# Editing a minibinder against a Sutterellaceae DNA repair methyltransferase

The target was methylated-DNA--protein-cysteine methyltransferase from Sutterellaceae, or possibly one domain of it. Proteins of this family repair DNA by moving an alkyl group from a damaged guanine onto one of their own cysteines.

Target sequence: MSEMIFCQTFGTPCGELILQSVAGKLICCDWSDGWHRATIARRLERAFPHASCLEREDEVIAQTKRQLTEYFAGTRKTFDVPLRFIGTDFQHAVWQELLKLPYGTLTTYGEIARRIGRPGAVRAVGVAVGENPCSILVPCHRVVGANRALTGYGGGFEAKRKLLQIEGLEFDDVSESGAELKVCTSAQFPLAPGA

Starting binder, 84 residues: MVKDSDVEKLSKLLSEIAEDEEQKERLKYYFMPMNPEENKEFLSVLYENAKNGEFFGDIYPKTEEQKKIFEEFMKFLKEVLGKK

Folding the sequences together gives this model.
């Protein structure tokens, strides 16, 4: 079956997003210059090898733009954009756990590994979190390393910090082991053992 | 059991596909030494993803030489995981 993929870009205070939809569901909300841009794009190309791409806004892209605008204005805390995940069973499990993370809270990679029943797969969880196809809407920015330290994020550390600041979390710089870290200082940090 | 030397060999094969220092630094992070159980879990997920054409971001074979290196990587990964 030949699908029509609608595609548009959307500017935010944190950078430019690529928005893509098919059949009324968002399949991509990803940073134009993100670390995982090529992997996410290749996954979608493999899933829709015969799709026609059209630079046009459909209803779900319009909904996404409106809700992102409200989020960056500080007036929206949850999203109800219809999503379709394309990925492996492991990736689906990780991304579904991310969707459960409440606005303004944090968790760790270890806690997510534990919640999906694979407590030994912390590093693999980190890879799946970074390859999240729908940034912000699937809140991978709410996942941090042990000791509340910011770790990798597809849109970069400053984008992650800004997203968390919108959600009411504060971070300070800390030098540790010869590297600078940004550490969450807010009281709203749900601690997870072995993170 | 997945040994640190197995993880190191897999890391070296992928680093030959890396195009710049940023990609090499990401591989160093991904393949940091872990306990044997986490090594096995990580490689199992990597194998699942690689079968479906998924890699670490934009680190993937682009030339015929790199594709041969990737074939060696996949062969060794299968051996380490005991898949035949």
């Amino acid at each position: 079956m030949s699908e029509m993929i609608f595609c548009q870009t959307f500017g935010t205070p944190c950078g430019e997003l690529i928005l893509q939809s098919v059949a009324g569901k968002l399949i991509c909300c990803d940073w134009s210059d993100g670390w995982h841009r090529a992997t996410i794009a290749r996954r979608l190309e493999r899933a829709f090898p015969h799709a026609s791409c059209l630079e046009r806004e459909d209803e779900v892209i319009a909904q996404t733009k409106r809700q992102l605008t409200e989020y960056f204005a500080g007036t929206r805390k949850t999203f109800d954009v219809p999503l379709r995940f394309i990925g492996t069973d492991f990736q689906h499990a990780v991304w579904q756990e991310l969707l459960k993370l409440p606005y303004g809270t944090l968790t760790t990679y270890g806690e997510i590994a534990r919640r999906i029943g694979r407590p030994g797969a912390v590093r693999a969880v980190g890879v799946a979190v970074g390859e999240n196809p729908c940034s912000i809407l699937v809140p991978c920015h709410r996942v941090v390393g042990a000791n509340r330290a910011l770790t990798g994020y597809g849109g970069g550390f400053e984008a992650k910090r800004k997203l968390l600041q919108i959600e009411g979390l504060e971070f300070d710089d800390v030098s540790e082991s010869g590297a600078e870290l940004k550490v969450c200082t807010s009281a709203q940090f749900p601690l997870a053992p072995g993170a | 059991m997945v040994k640190d030397s197995d993880v190191e060999k897999l890391s070296k094969l992928l680093s030959e596909i890396a195009e710049d220092e940023e990609q090499k630094e990401r591989l160093k992070y991904y393949f940091m030494p872990m306990n044997p159980e986490e090594n096995k879990e990580f490689l199992s997920v990597l194998y699942e993803n690689a079968k479906n054409g998924e890699f670490f971001g934009d680190i993937y074979p682009k030339t015929e030489e790199q594709k041969k290196i990737f074939e060696e990587f996949m062969k060794f990964l299968k051996e380490v995981l005991g898949k035949k």

The site was mostly helical and rich in arginine. One side held target W35, H36, T39, R42, R43 and R46. Target T88 to F90 formed a second patch, and the stretch from R118 to E131 a third. The binder met this surface with helix 2, helix 3 and the loop after helix 3.

Each mutant was compared with the parent, meaning the best design at that point. All structures and binding effects here were computed, and none was measured.

## M32Q

Binder M32, in a loop, only grazed target R123. The glutamine variant was predicted to bind about as well as the parent. Q32 made the same glancing contact, which suggested that little depended on the difference between these side chains. M32 stayed.

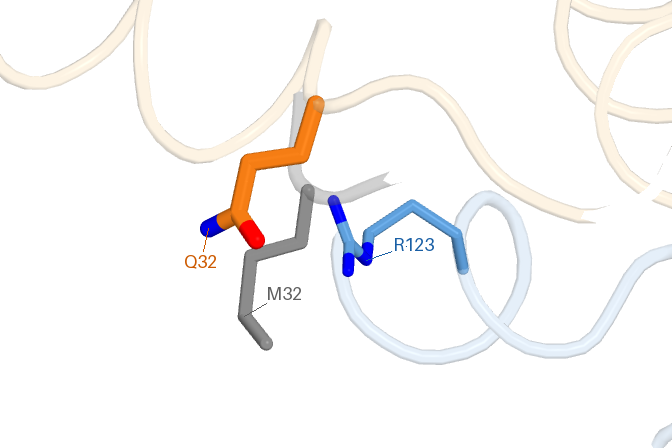
M32Q beside target R123, with the old side chain in gray, the new one in orange and the target in blue. These views use one predicted model apiece and draw its polar contacts as dashes; the text counts only contacts that most of the models share.

## E22D

This edit shortened binder E22, a helix 2 residue that brushed target W35. Predicted binding was essentially preserved. D22 kept both the charge and the marginal contact, so the extra methylene seemed unimportant. The parent was unchanged.

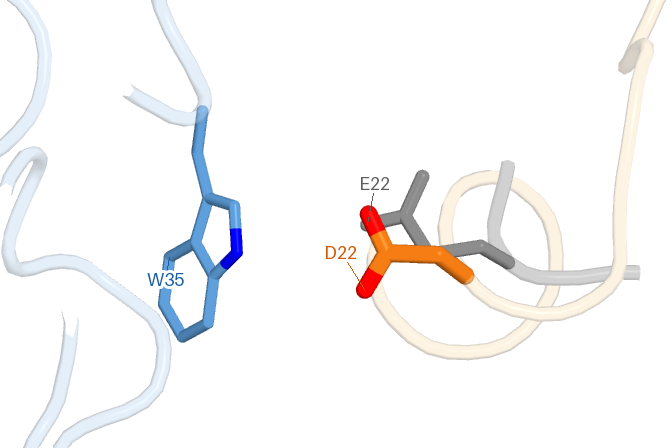
E22D with target W35.

## E38H

Binder E38, on helix 3, rested against target G120. With histidine there, the modelled interface was worse than the parent's. The mutant had no reliable placement, so its contacts could not be read. Losing a negative charge beside an arginine-rich surface was a plausible cause, and E38 was kept.

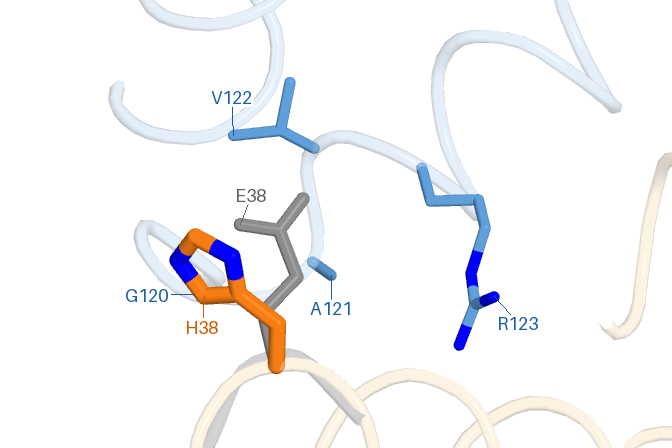
E38H with target G120, A121, V122 and R123.

## F56W

Binder F56 lay against target V127 from the loop after helix 3. The binder with tryptophan there was expected to bind about as avidly as the parent. W56 still covered target V127, while the binder shifted and traded several contacts elsewhere. A larger ring apparently fitted without net benefit, and F56 stayed.

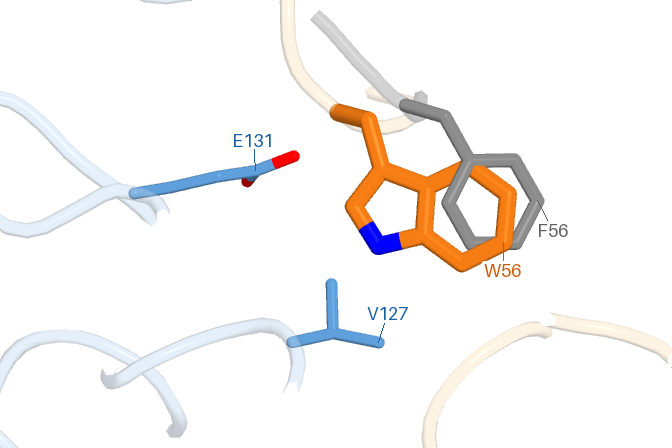
F56W with target V127 and E131, the old binder laid onto the new pose.

## E54F

In the same loop, binder E54 formed a salt bridge with target R43 but also sat near the like charge of target E131. Taken on its own, E54F appeared roughly neutral for predicted binding. F54 leaned on target T88, and in a shifted pose binder E19 paired with target R42. The new contacts and the relief of repulsion may have offset the lost bridge. The edit was not retained.

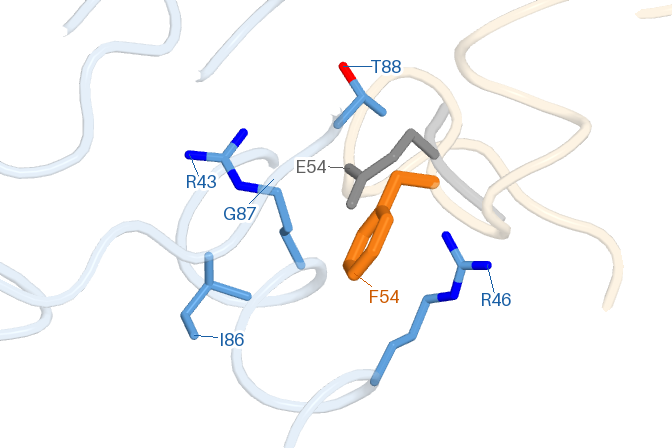
E54F with target R43, R46 and T88, the old binder laid onto the new pose.

## E54R

This edit reversed the charge of binder E54, the partner of target R43. The variant was predicted to bind less tightly than the parent, and it could not be placed with confidence. Since phenylalanine had been tolerated, the likelier problem was adding a positive charge near target R42, R43 and R46, more than losing the acid. E54 remained.

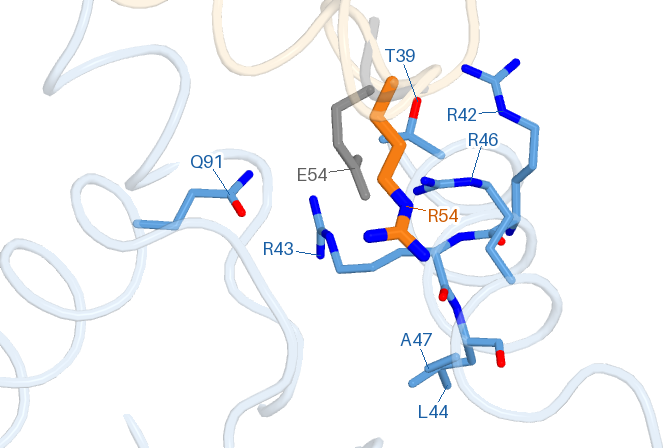
E54R near target R42, R43 and R46, the variant laid onto the earlier design's pose.

## E41Y

Binder E41, on helix 3, formed a salt bridge with target R118 and lay over target G120 and A121. With tyrosine, predicted binding was greatly diminished. No dependable pose emerged, but tyrosine could not replace the ion pair, and its ring may have been too bulky so close to the target backbone. E41 was kept.

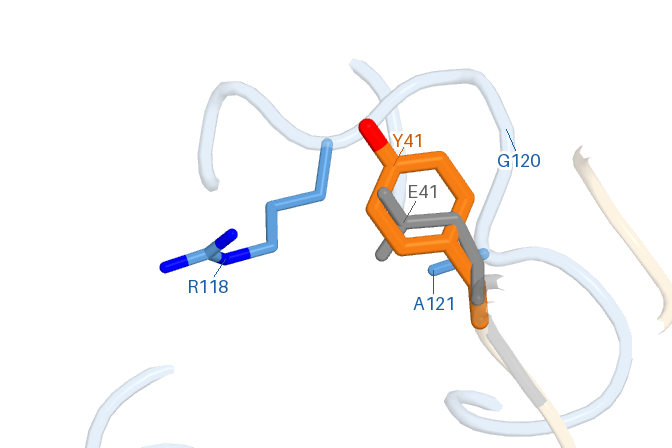
E41Y with target R118, G120 and A121.

## Q66E

Binder Q66, on helix 4, had no consistent contact with the target. With glutamate there, the modelled interface was better than the parent's. E66 made no lasting contact either, but the pose shifted. Binder M34, N49 and D58 gained packing against target R123, T88 and T39, respectively, while binder E38 left target G120 and binder N52 lost its hydrogen bond to target R46. Longer-range attraction to the basic site may have helped, though no direct contact showed this. Q66E was carried forward.

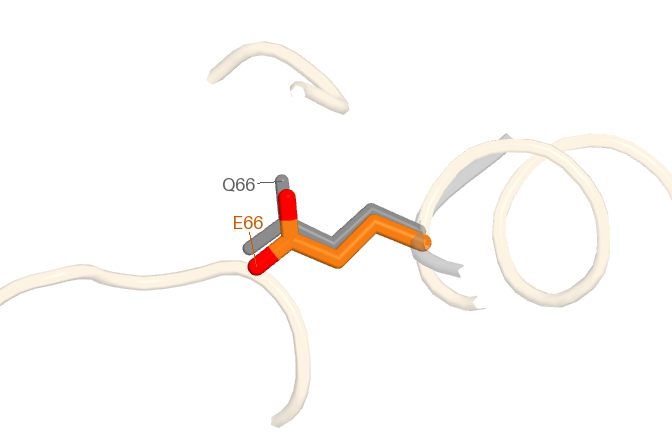
Q66E, the old binder laid onto the new pose, with no target residue close enough to draw.

## F55Y

Binder F55 sat in the loop after helix 3 without a steady target partner. The binder with F55Y was expected to bind more avidly than the parent. Y55 only just reached target R46. Elsewhere, binder R26 gained a hydrogen bond to the backbone of target W35, and binder Y30 settled against that tryptophan. Target R123 gained a hydrogen bond with binder N39 and lost one with the backbone of binder Y29. The benefit may therefore have been largely indirect. F55Y joined Q66E in the parent.

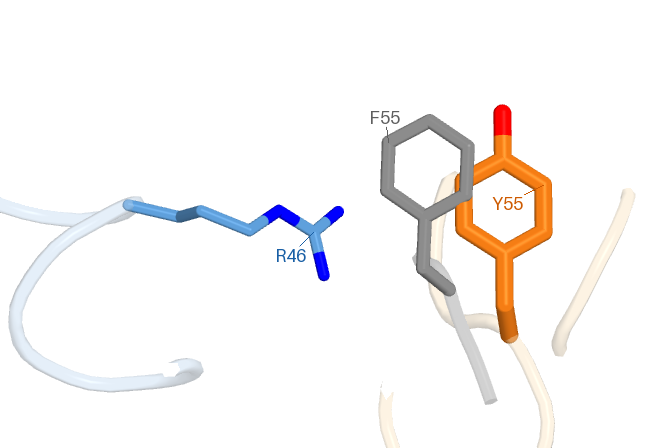
F55Y with target R46.

## Y29L

In this parent, binder Y29 on helix 2 packed against target W35. Taken on its own, leucine appeared to disfavor binding in the model. L29 scarcely reached the tryptophan, and binder R26 lost its hydrogen bond to that residue's backbone. Leucine probably lacked the reach and flat face of the ring. Y29 stayed.

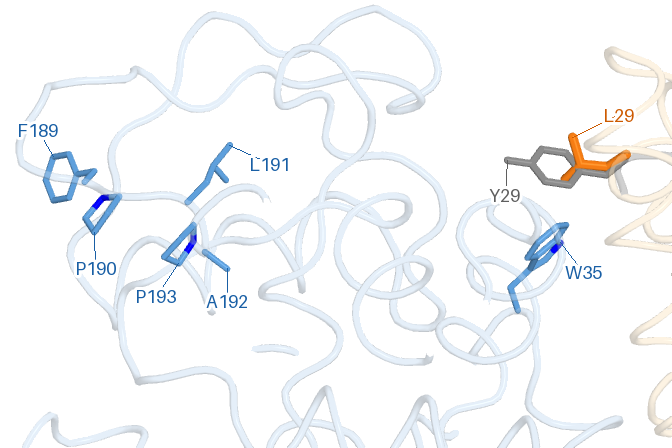
Y29L with target W35 and the stretch from F189 to P193.

## F70Y

This edit added a hydroxyl to binder F70, a helix 4 residue with no persistent target contact. The variant was predicted to bind more tightly than the parent. Y70 also stayed off the target, and the only new feature was binder E54 lying near the like charge of target E131, so the contacts did not explain the gain. F70Y was carried forward with F55Y and Q66E.

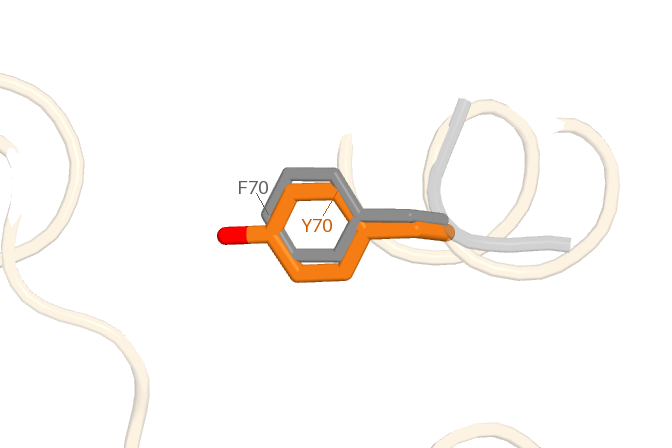
F70Y, with no target residue near enough to show.

## F56M

Methionine replaced the loop ring of binder F56, which still rested on target V127. Predicted binding fell sharply. M56 held no steady contact, and binder R26 and Y30 lost their hydrogen bond and packing, respectively, at target W35. Given that tryptophan had been tolerated in an earlier parent, this position seemed to need an aromatic ring to seat the binder. F56 was retained.

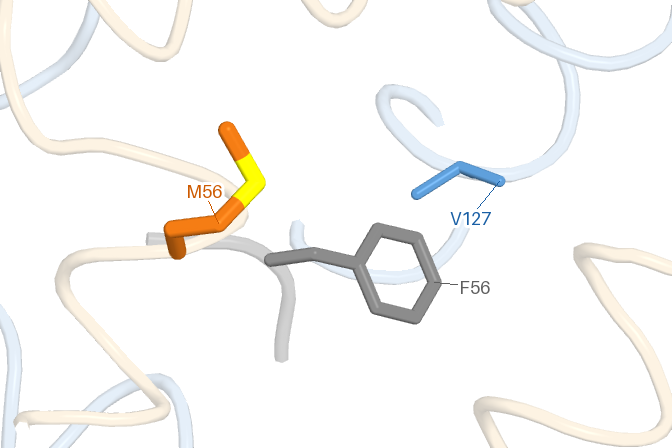
F56M with target V127.

## L27I

Binder L27, on helix 2, did not consistently touch the target. With its isomer isoleucine, the modelled interface was far worse than the parent's. I27 made no steady contact either, yet binder E19 lost its salt bridge to target R42, and target W35 lost the hydrogen bond from binder R26 and the packing from binder Y30. Branching at the beta carbon may have disturbed how helix 2 sat within the binder. The edit was dropped.

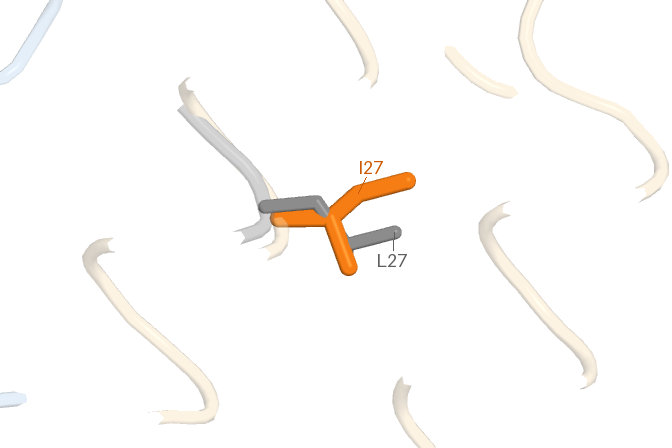
L27I, the old binder laid onto the new pose, with no target residue within drawing distance.

## Y29T

Here threonine replaced binder Y29, the helix 2 ring lying against target W35. This binder was expected to bind less avidly than the parent. T29 only skimmed the tryptophan, and binder D58 lost a salt bridge with target R42. Both a nonpolar and a small polar replacement had now fallen short, pointing to a need for the ring's broad surface. Y29 was kept.

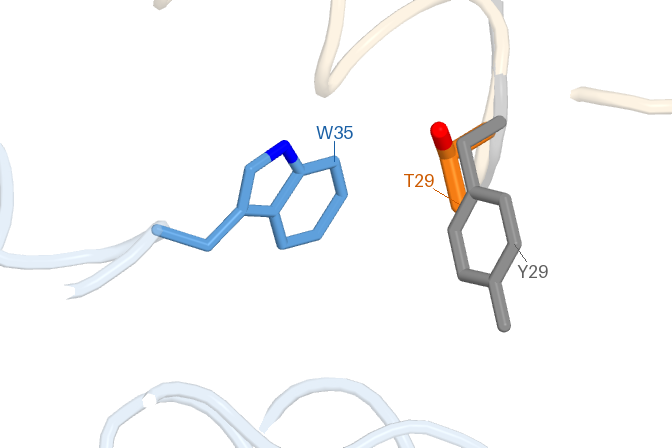
Y29T with target W35.

## N49G

Binder N49, on helix 3, both hydrogen-bonded to target T88 and packed against it. On its own, removing the side chain appeared to disfavor predicted binding. G49 hardly met the threonine, and although binder Y60 gained contact with target R46, binder R26 and Y30 lost interactions with target W35. The missing amide and glycine's poor helix propensity could both have contributed. N49 stayed.

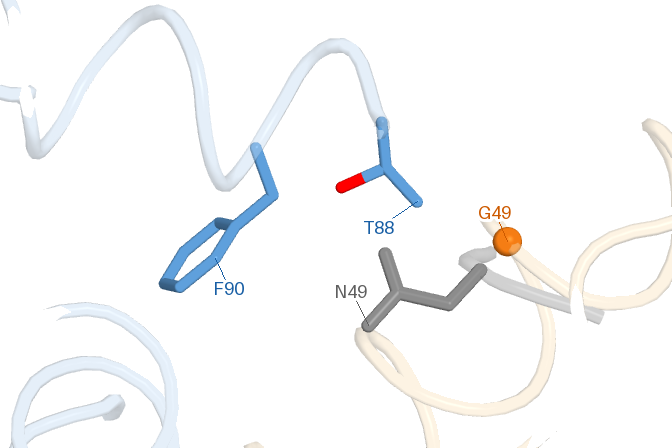
N49G with target T88 and F90.

## N49F

This edit put a large ring in place of the same binder amide at target T88. The variant was predicted to bind far less tightly than the parent. F49 packed against target T88, F90 and Q91 but offered no hydrogen bond. The salt bridge from binder E19 to target R42 also went, as did the hydrogen bond from binder Y30 to target H36. Together with the glycine result, this suggested that a compact polar side chain mattered more than added packing. The parent stood.

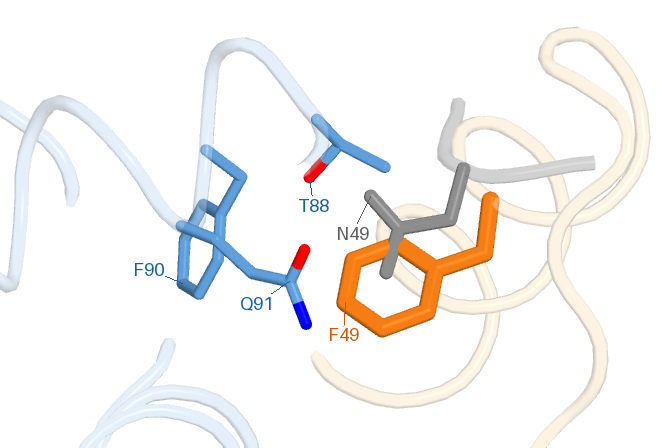
N49F with target T88, F90 and Q91.

## R26M

Binder R26, on helix 2, lay along target W35 and hydrogen-bonded to its backbone. With methionine, predicted binding was diminished. M26 rested on target H36 instead. Arginine probably suited this spot by combining a long packing surface with hydrogen-bond donors, which the methionine side chain lacks. R26 was kept.

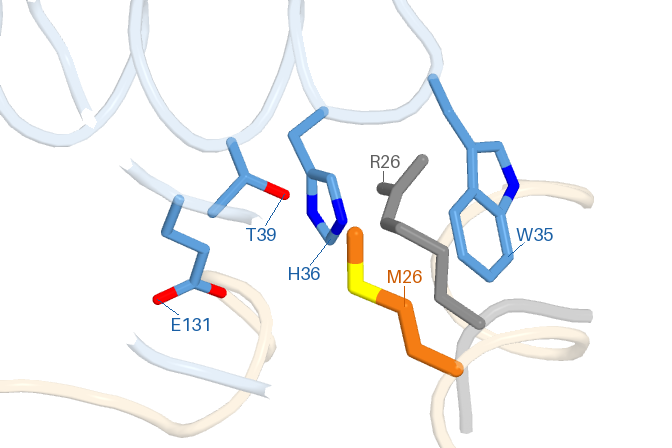
R26M with target W35, H36, T39 and E131.

## The final design and what the target wanted

The best design was F55Y/Q66E/F70Y. It was predicted to bind far better than the start, and its interface was modelled with confidence.

Final sequence: MVKDSDVEKLSKLLSEIAEDEEQKERLKYYFMPMNPEENKEFLSVLYENAKNGEYFGDIYPKTEEEKKIYEEFMKFLKEVLGKK

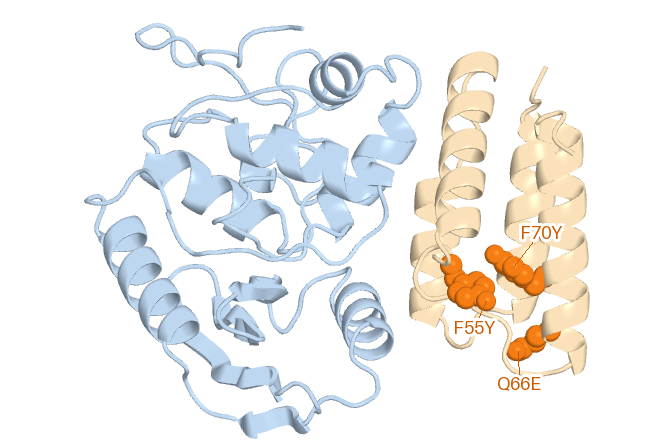
The final complex, with the target in pale blue, the binder in pale orange and the side chains of F55Y/Q66E/F70Y as orange spheres.

The predictions favored aromatic packing on target W35 and V127. That meant tyrosine at binder position 29 and phenylalanine or tryptophan at 56, supported by arginine at 26. Binder Y30 touched both of those target residues, while binder F42 and V45 covered target R123, A124 and F90, though none of these three was edited. At binder position 49, the preference was for asparagine, hydrogen-bonded to target T88.

The predictions also favored acids facing the target's arginines. The clearest cases were binder E41, paired with target R118, and binder E38, which ended against target R123. Binder E19, E48 and D58 made further, untested salt bridges, whereas binder position 54 tolerated phenylalanine. The gains came from the edge of the interface or beyond it, with tyrosine at binder positions 55 and 70 and glutamate at 66.

The binder edits that the predictions argued against were arginine at 54, histidine at 38, tyrosine at 41, methionine at 26, loss of the ring at 29 or 56, and glycine or phenylalanine at 49. They also strongly favored leucine over isoleucine at 27, even though neither held a steady contact with the target.